# Mutations in a minibinder against the type VI secretion protein Hcp

The target was the type VI secretion system needle protein Hcp from a Porphyromonadaceae bacterium: MLNLLPLAHINAKFILDGKNYDVEHFRIGLAQPTDHKGQPQHEIKGGQINITLSHIADDNLYQWAKTSTLTKGGTVLFQTDLGITVLCVIFENAYCINLLRDIDAVKGSSTTLTISAEKISLNGLEHDNFWPDK

The starting design was an 88-residue minibinder: HDPNKALIIKAKATLQVEKLDDGGSKNTLTVDITLKLVPKEEAAKLPPVEVEVKMPIDGEESPEIKAMREIFTIFANFFLKLAELAQQ

The predicted pose of the binder on its target:
Amino acid sequence: MLNLLPLAHINAKFILDGKNYDVEHFRIGLAQPTDHKGQPQHEIKGGQINITLSHIADDNLYQWAKTSTLTKGGTVLFQTDLGITVLCVIFENAYCINLLRDIDAVKGSSTTLTISAEKISLNGLEHDNFWPDK
Amino acid sequence: HDPNKALIIKAKATLQVEKLDDGGSKNTLTVDITLKLVPKEEAAKLPPVEVEVKMPIDGEESPEIKAMREIFTIFANFFLKLAELAQQ
Repeated sequence: MLNLLPLAHINAKFILDGKNYDVEHFRIGLAQPTDHKGQPQHEIKGGQINITLSHIADDNLYQWAKTSTLTKGGTVLFQTDLGITVLCVIFENAYCINLLRDIDAVKGSSTTLTISAEKISLNGLEHDNFWPDK
Repeated sequence: HDPNKALIIKAKATLQVEKLDDGGSKNTLTVDITLKLVPKEEAAKLPPVEVEVKMPIDGEESPEIKAMREIFTIFANFFLKLAELAQQ
């Protein structure tokens, strides 16, 4: 079916340990990609991700941030309001190296995580093969 | 779900390549994506989507640069889709 969809809105979610967090800003910085000898084409090794949540952090995020030896895998998912995935960013073996809480009496609270991941994978709109059964 | 708010999207991607003294290279990709709900009266004064993409102009296409350009292209295609969705 042709998708001249009136998709006016998109959202971003951060998924960690089965919990969903609302994302208002995503930043990824990569340096010197690993590209030789058996590396997946879209797989990125070593990188920093910044995720700003539109709310306060829960205990799960604080425990990750304060435990310097704890690694986790997680997903940042960009979807339309109809649930169509436009970009999926997956990180593995990642440390949370900073958690910054911003409290504004007018604008509300936000939380910024700095994440250092051993492996980052990118899945784009090519995962549309999940679509037909929506 | 606030009916008085609209989504504003800002997206920027920059790829820079720096050659090092030892013949290697340092490739830096930076991507920023902001998805922010703002009041509709403020949204009317802003473009719904802002996209900025920067690439190196010249240079040898080494395997490292080619791989980074492929990653950059994934984000660039995503940015184009964001712009398409916001105009609908």

The binder's second strand paired with a target strand, forming backbone hydrogen bonds to target Glu24, Phe26, Ile28, Leu30 and Gln32. Its second helix covered an adjacent hydrophobic surface that included target Ile10, Phe78, Val86, Leu87 and Leu122.

All structures and binding outcomes here were predicted, not measured. Each variant was made from and compared with the baseline, the best design up to that point.

## Leu85Gln and Gln88Phe

Binder Leu85, in the second helix, rested against target Leu7, which the terminal Gln88 only grazed. Against the baseline, the variant was predicted to be a poorer binder. Gln85 met target Leu2 and Leu5, while Phe88 found no stable partner. The binder shifted and lost packing on target Ala12, Leu30 and Ile44, which may explain the decline.

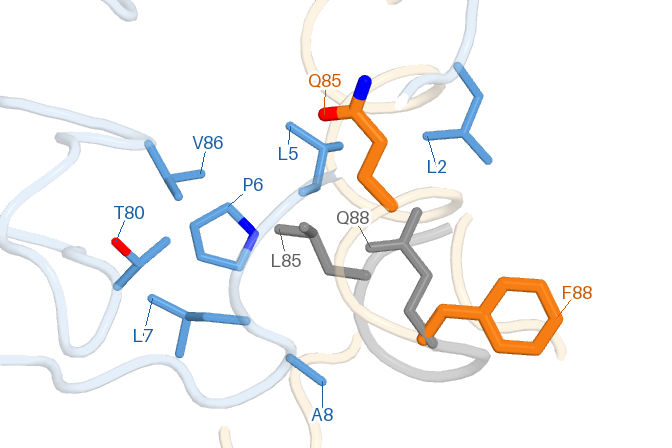
Leu85Gln and Gln88Phe, with old side chains in gray, new ones in orange and target residues, including Leu2, Leu5 and Leu7, in blue. Only one of the repeated predictions is pictured each time, with dashes for its possible hydrogen bonds; the text follows the consensus of the predictions, so the two can differ.

## Glu64Tyr and Leu85Val

In the second helix, Glu64 had no stable contact and Leu85 lay against target Leu7. The takeaway was that predicted binding deteriorated. Tyr64 hydrogen-bonded to target Gln32 and packed against it and Thr34, while Val85 reached target Ile10 and Thr80. These added contacts did not explain the loss.

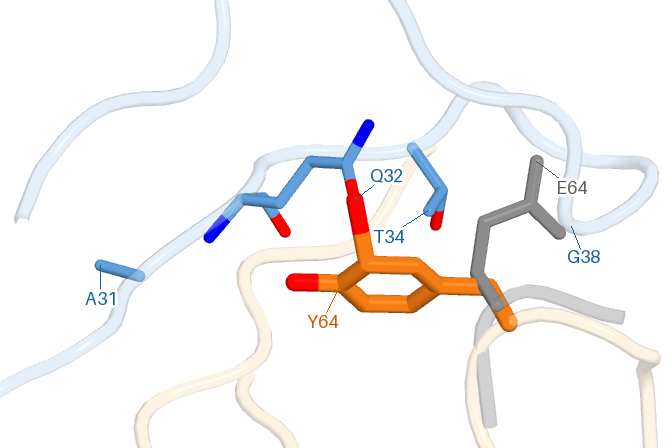
Glu64Tyr near target Gln32 and Thr34, with the old binder laid onto the new pose.

## Asn27Leu and Phe78Val

Binder strand residue Asn27 paired with the backbone of target Gln32, and binder helix residue Phe78 covered target Phe78, Val86 and Leu87. Modelled binding after these mutations appeared about unchanged, and the baseline was kept. In a shifted pose, Leu27 retained the backbone bond and touched target Thr34, while Val78 held only target Val86 and Leu87. Gains along the strand may have offset reduced helix packing.

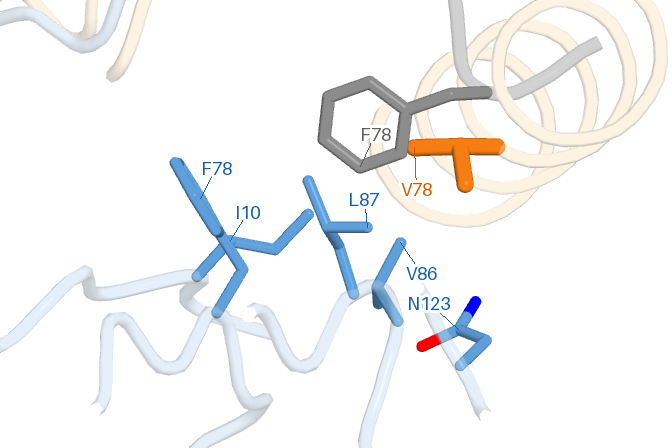
Phe78Val beside target Phe78, Val86 and Leu87.

## Thr34Pro

Binder Thr34, in the pairing strand, only brushed target Glu24 and His25. Predicted affinity after Thr34Pro was reduced. Proline packed against target His25, but the pose moved, and the binder's Asp32 and Leu35 lost packing on target Arg27 and Phe78, respectively. Proline's constrained backbone probably suited the strand poorly.

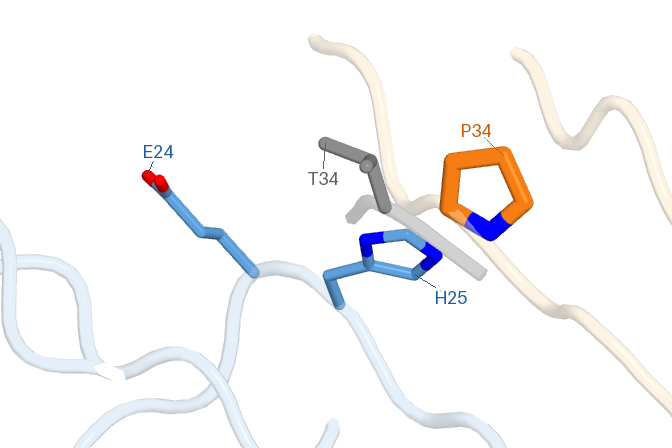
Thr34Pro beside target Glu24 and His25.

## Val31Phe and Asp32Glu

Strand residue Val31 paired with and packed against target Ile28. Its neighbour Asp32 hydrogen-bonded to target His25 and formed a salt bridge with target Arg27. The mutations were predicted to leave a far poorer binder than the baseline. No reliable pose emerged, although the larger side chains might have crowded the middle of the strand pairing.

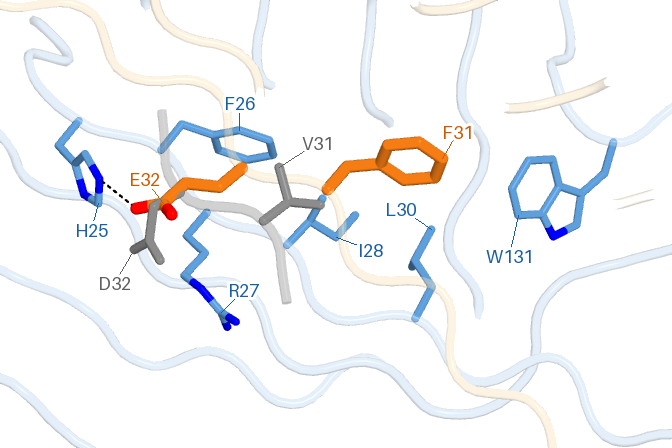
Val31Phe and Asp32Glu near target His25, Arg27 and Ile28.

## Met68Glu and Glu70Ser

In the second helix, Met68 lightly touched target Leu30 and Gln32, and Glu70 had no lasting contact. The computed result was a sharp deterioration in binding. The binder could not be placed with confidence. A charge near target Leu30 or serine's weak helix preference could have contributed.

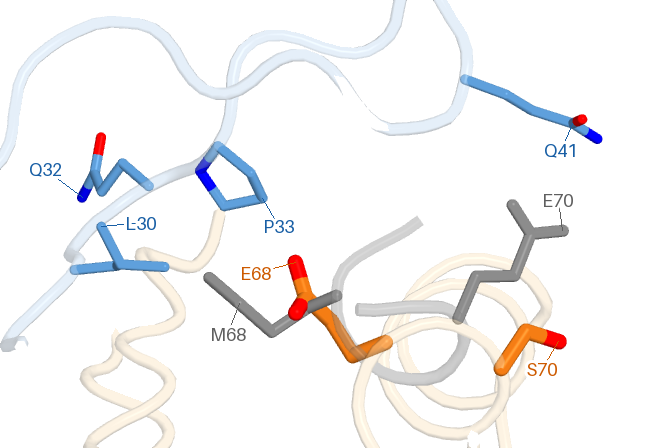
Met68Glu and Glu70Ser near target Leu30 and Gln32, with the variant laid onto the earlier pose.

## Phe78Tyr and Leu85Phe

Binder helix residue Phe78 sat on target Phe78, Val86 and Leu87, and binder Leu85 on target Leu7. Modelled binding after these mutations appeared greatly reduced, with no dependable pose. Burying a hydroxyl or fitting a larger ring at position 85 may have been costly.

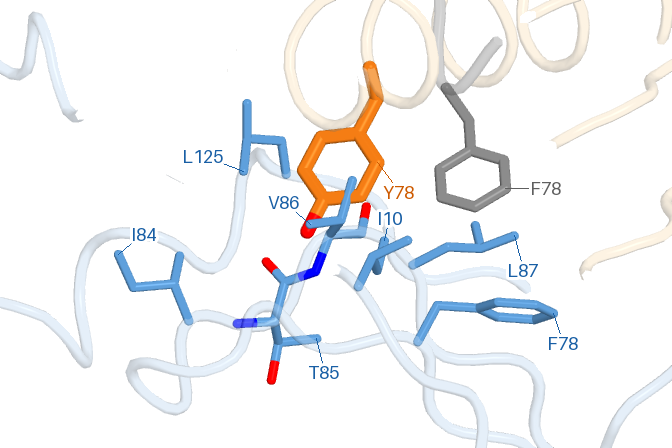
Phe78Tyr near target Phe78, Val86 and Leu87, with the variant laid onto the earlier pose.

## Lys26Leu and Thr34Asp

On the binder strand, Lys26 grazed target Gln32, and Thr34 grazed target Glu24 and His25. Predicted affinity was essentially unchanged, and neither mutation was kept. Leu26 packed against target Pro33 and Asp34 against target His25, while binder Leu35 exchanged target Phe78 for Ile10. The new contacts apparently offered little net benefit.

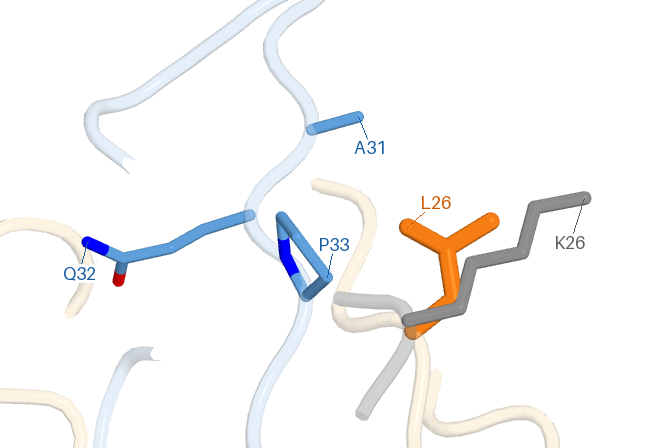
Lys26Leu near target Gln32 and Pro33, with the old binder laid onto the new pose.

## Glu64Asp and Phe78Tyr

In the binder helix, Glu64 lacked a stable partner, whereas Phe78 contacted target Phe78, Val86 and Leu87. Against the baseline, this variant was predicted to bind far more poorly, and its pose was unresolved. Both variants carrying Tyr78 had now fared badly, suggesting that the hydrophobic patch disfavored a hydroxyl, though tyrosine was never tested alone.

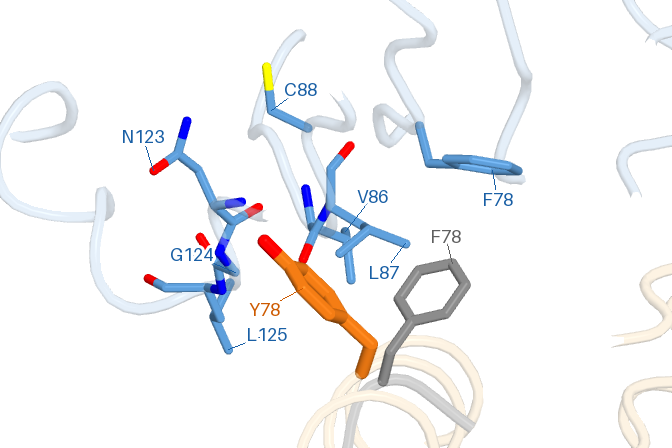
Phe78Tyr near target Val86, Leu87 and Asn123, with the variant laid onto the earlier pose.

## Leu29Gln

Strand residue Leu29 engaged target Leu30 through both backbone and side chain. The takeaway for Leu29Gln was a steep fall in predicted binding. Glutamine preserved both interactions, but the binder shifted and its Leu85 left target Leu7. A polar amide probably substituted poorly for leucine against this hydrophobic surface, even with contact maintained.

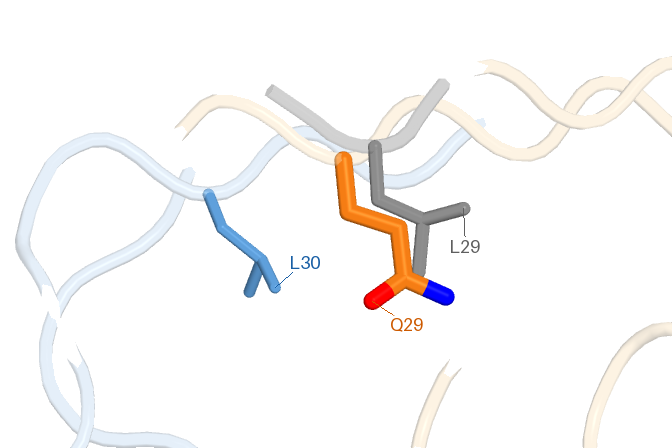
Leu29Gln beside target Leu30.

## Ile74Lys and Leu82Met

Helix residues Ile74 and Leu82 lay against target His42 and Ile10, respectively. Modelled binding after the mutations seemed about the same, so the baseline stood. The pose was different, however, with Lys74 skimming target Asp128 and Asn129, and Met82 on target Val86 and Leu87. Alternative hydrophobic packing may have compensated for the move.

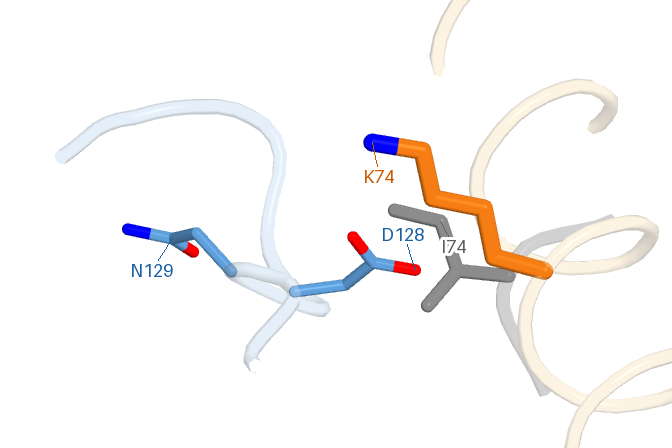
Ile74Lys near target Asp128 and Asn129, with the old binder laid onto the new pose.

## Leu29Pro and Gln88Asn

Binder Leu29 paired with and packed against target Leu30, while terminal Gln88 scarcely reached target Leu7. Predicted affinity was greatly reduced, and no trustworthy pose remained. Proline lacks the backbone amide hydrogen used in strand pairing, making it the likelier cause.

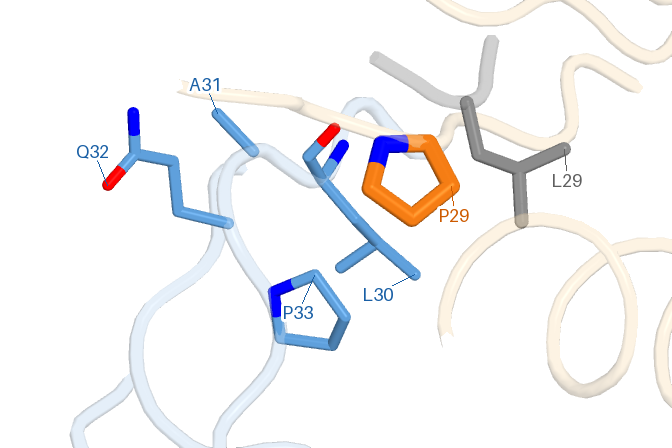
Leu29Pro near target Leu30, with the variant laid onto the earlier pose.

## Val31Phe and Ile74Lys

Strand residue Val31 engaged target Ile28, and helix residue Ile74 touched target His42. The pair was predicted to leave a much poorer binder than the baseline. Phe31 retained the contacts with target Ile28 and Lys74 reached target Phe130, but the shifted binder lost packing on target Leu30, Ile44 and Phe78. Since Lys74 had appeared in a neutral variant, the bulk of Phe31 was the stronger suspect.

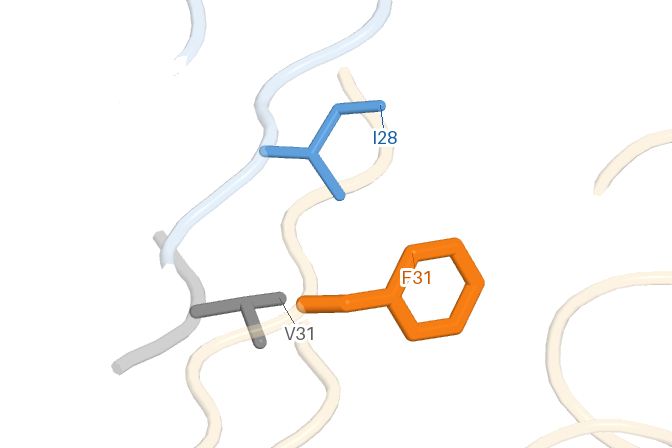
Val31Phe beside target Ile28.

## Asn27Ala and Ile74Glu

Strand residue Asn27 bonded to the backbone of target Gln32, and helix residue Ile74 rested on target His42. The computed result was improved binding, and this variant became the baseline. Ala27 kept the backbone bond, while Glu74 only brushed target Leu122. Binder Ser25 paired with target Thr34, and binder Leu35 gained target Ile10. Both contacts had also appeared in neutral variants, so they did not fully explain the gain.

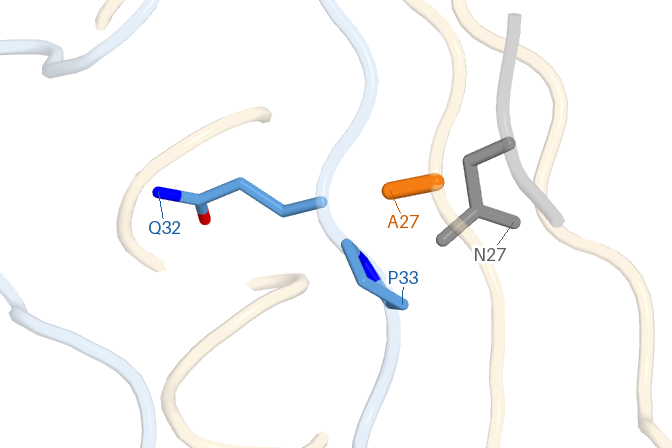
Asn27Ala beside target Gln32 and Pro33.

## Pro56Lys

Pro56, in the binder's third strand, made no persistent target contact. Modelled binding after Pro56Lys appeared improved, and the mutation was carried forward. Lys56 also lacked a stable partner, but binder Ser62, Glu64 and Met68 gained packing on target Gly38, Pro40 and Ala31, respectively. Removing proline may have relaxed the strand and repositioned the start of the following helix.

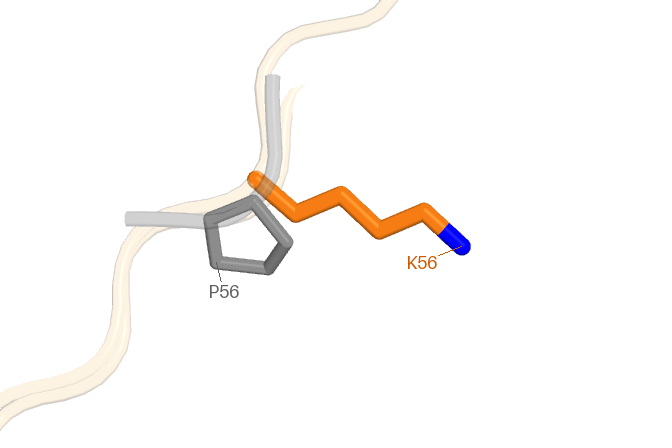
Pro56Lys, with no target residue close enough to be drawn.

## Ala27Met and Lys81His

Strand residue Ala27 met target Gln32 only through its backbone, and helix residue Lys81 had no stable contact in this baseline. Predicted affinity improved, and the variant became the baseline. Met27 added packing against target Gln32, while His81 grazed target Leu7. In the shifted pose, binder Leu29, Lys36 and Phe78 gained target Leu122, Glu24 and Thr80, respectively, perhaps outweighing contacts lost near the start of the helix.

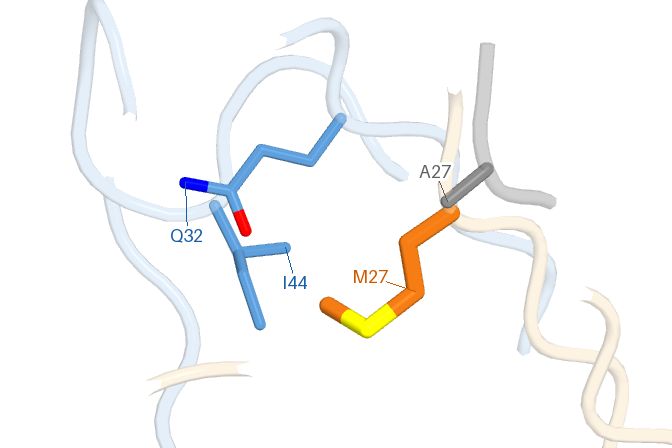
Ala27Met near target Gln32 and Ile44.

## Met27Asn and Leu82Met

Strand residue Met27 paired with and packed against target Gln32, and helix residue Leu82 now touched target Leu7. Against the baseline, the variant was predicted to be a far poorer binder. Asn27 added a hydrogen bond to the backbone of target Gln32, and Met82 moved onto target Ile10 and Val86. The pose shifted and shed the recently gained contacts with target Leu122, Glu24 and Thr80, a plausible source of the loss.

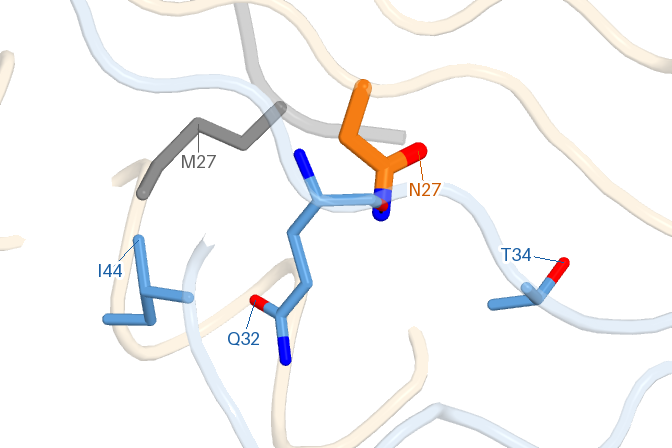
Met27Asn near target Gln32, Thr34 and Ile44.

## Gly23Thr and Met27Phe

On the binder strand, Gly23 lightly touched target Asp35 and His36, and Met27 engaged target Gln32. The takeaway was that predicted binding deteriorated severely. Thr23 had no stable contact, while Phe27 kept the backbone bond and spread across target Leu30, Ala31 and Gln32. Binder Leu29, Leu35 and Lys36 lost packing on target Leu122, Ala12 and Glu24, respectively, suggesting that added bulk at either position displaced the strand.

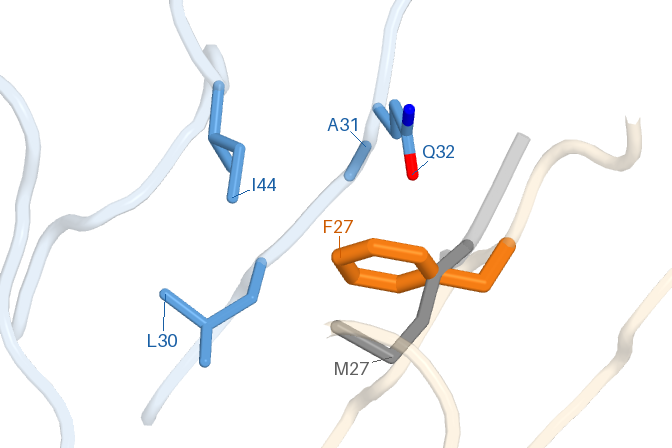
Met27Phe near target Leu30, Ala31 and Gln32.

## The final design

The best design carried Asn27Met, Pro56Lys, Ile74Glu and Lys81His: HDPNKALIIKAKATLQVEKLDDGGSKMTLTVDITLKLVPKEEAAKLPPVEVEVKMKIDGEESPEIKAMREIFTEFANFFLHLAELAQQ

It was predicted to bind far better than the starting design, with a confidently modelled interface.

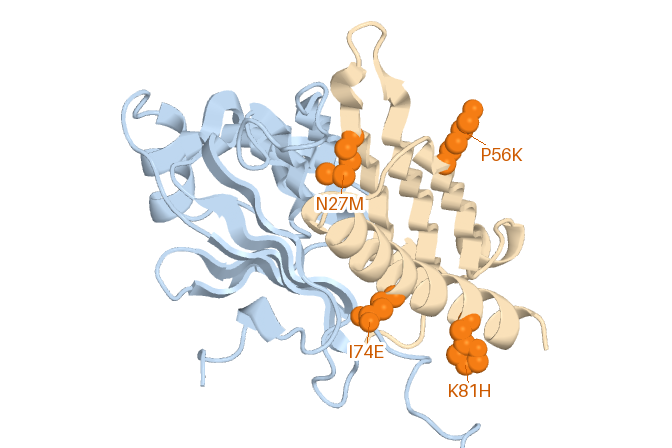
The final complex, with the target in pale blue, the binder in pale orange and side chains that differ from the start as orange spheres.

## What the target wants from a binder

The predictions favored an uninterrupted strand pairing, with binder positions 25, 27, 29, 31, 33 and 35 bonded to the target backbone from Thr34 back to Glu24. Aliphatic side chains supported it: Leu29 on target Leu30 and Leu122, compact Val31 on target Ile28, and Ile33 and Leu35 on target Phe78. Acidic Asp32 faced target His25 and Arg27. Flexible methionine occupied position 27 in the best design, although its contribution was never isolated.

Beside the strand, the favored design laid hydrophobic Ile71, Phe75, Phe78, Phe79 and Leu82 over target Leu7, Ile10, Val86, Leu87 and Leu122. Replacing binder Pro56 with lysine helped without any stable contact of its own.

The predictions disfavored proline in the pairing strand and polar glutamine at binder position 29. Paired mutations also argued, less directly, against phenylalanine at 27 or 31, glutamate at 68, tyrosine at 78 and replacement of Leu85. New local contacts were a poor guide to predicted binding when packing elsewhere was lost.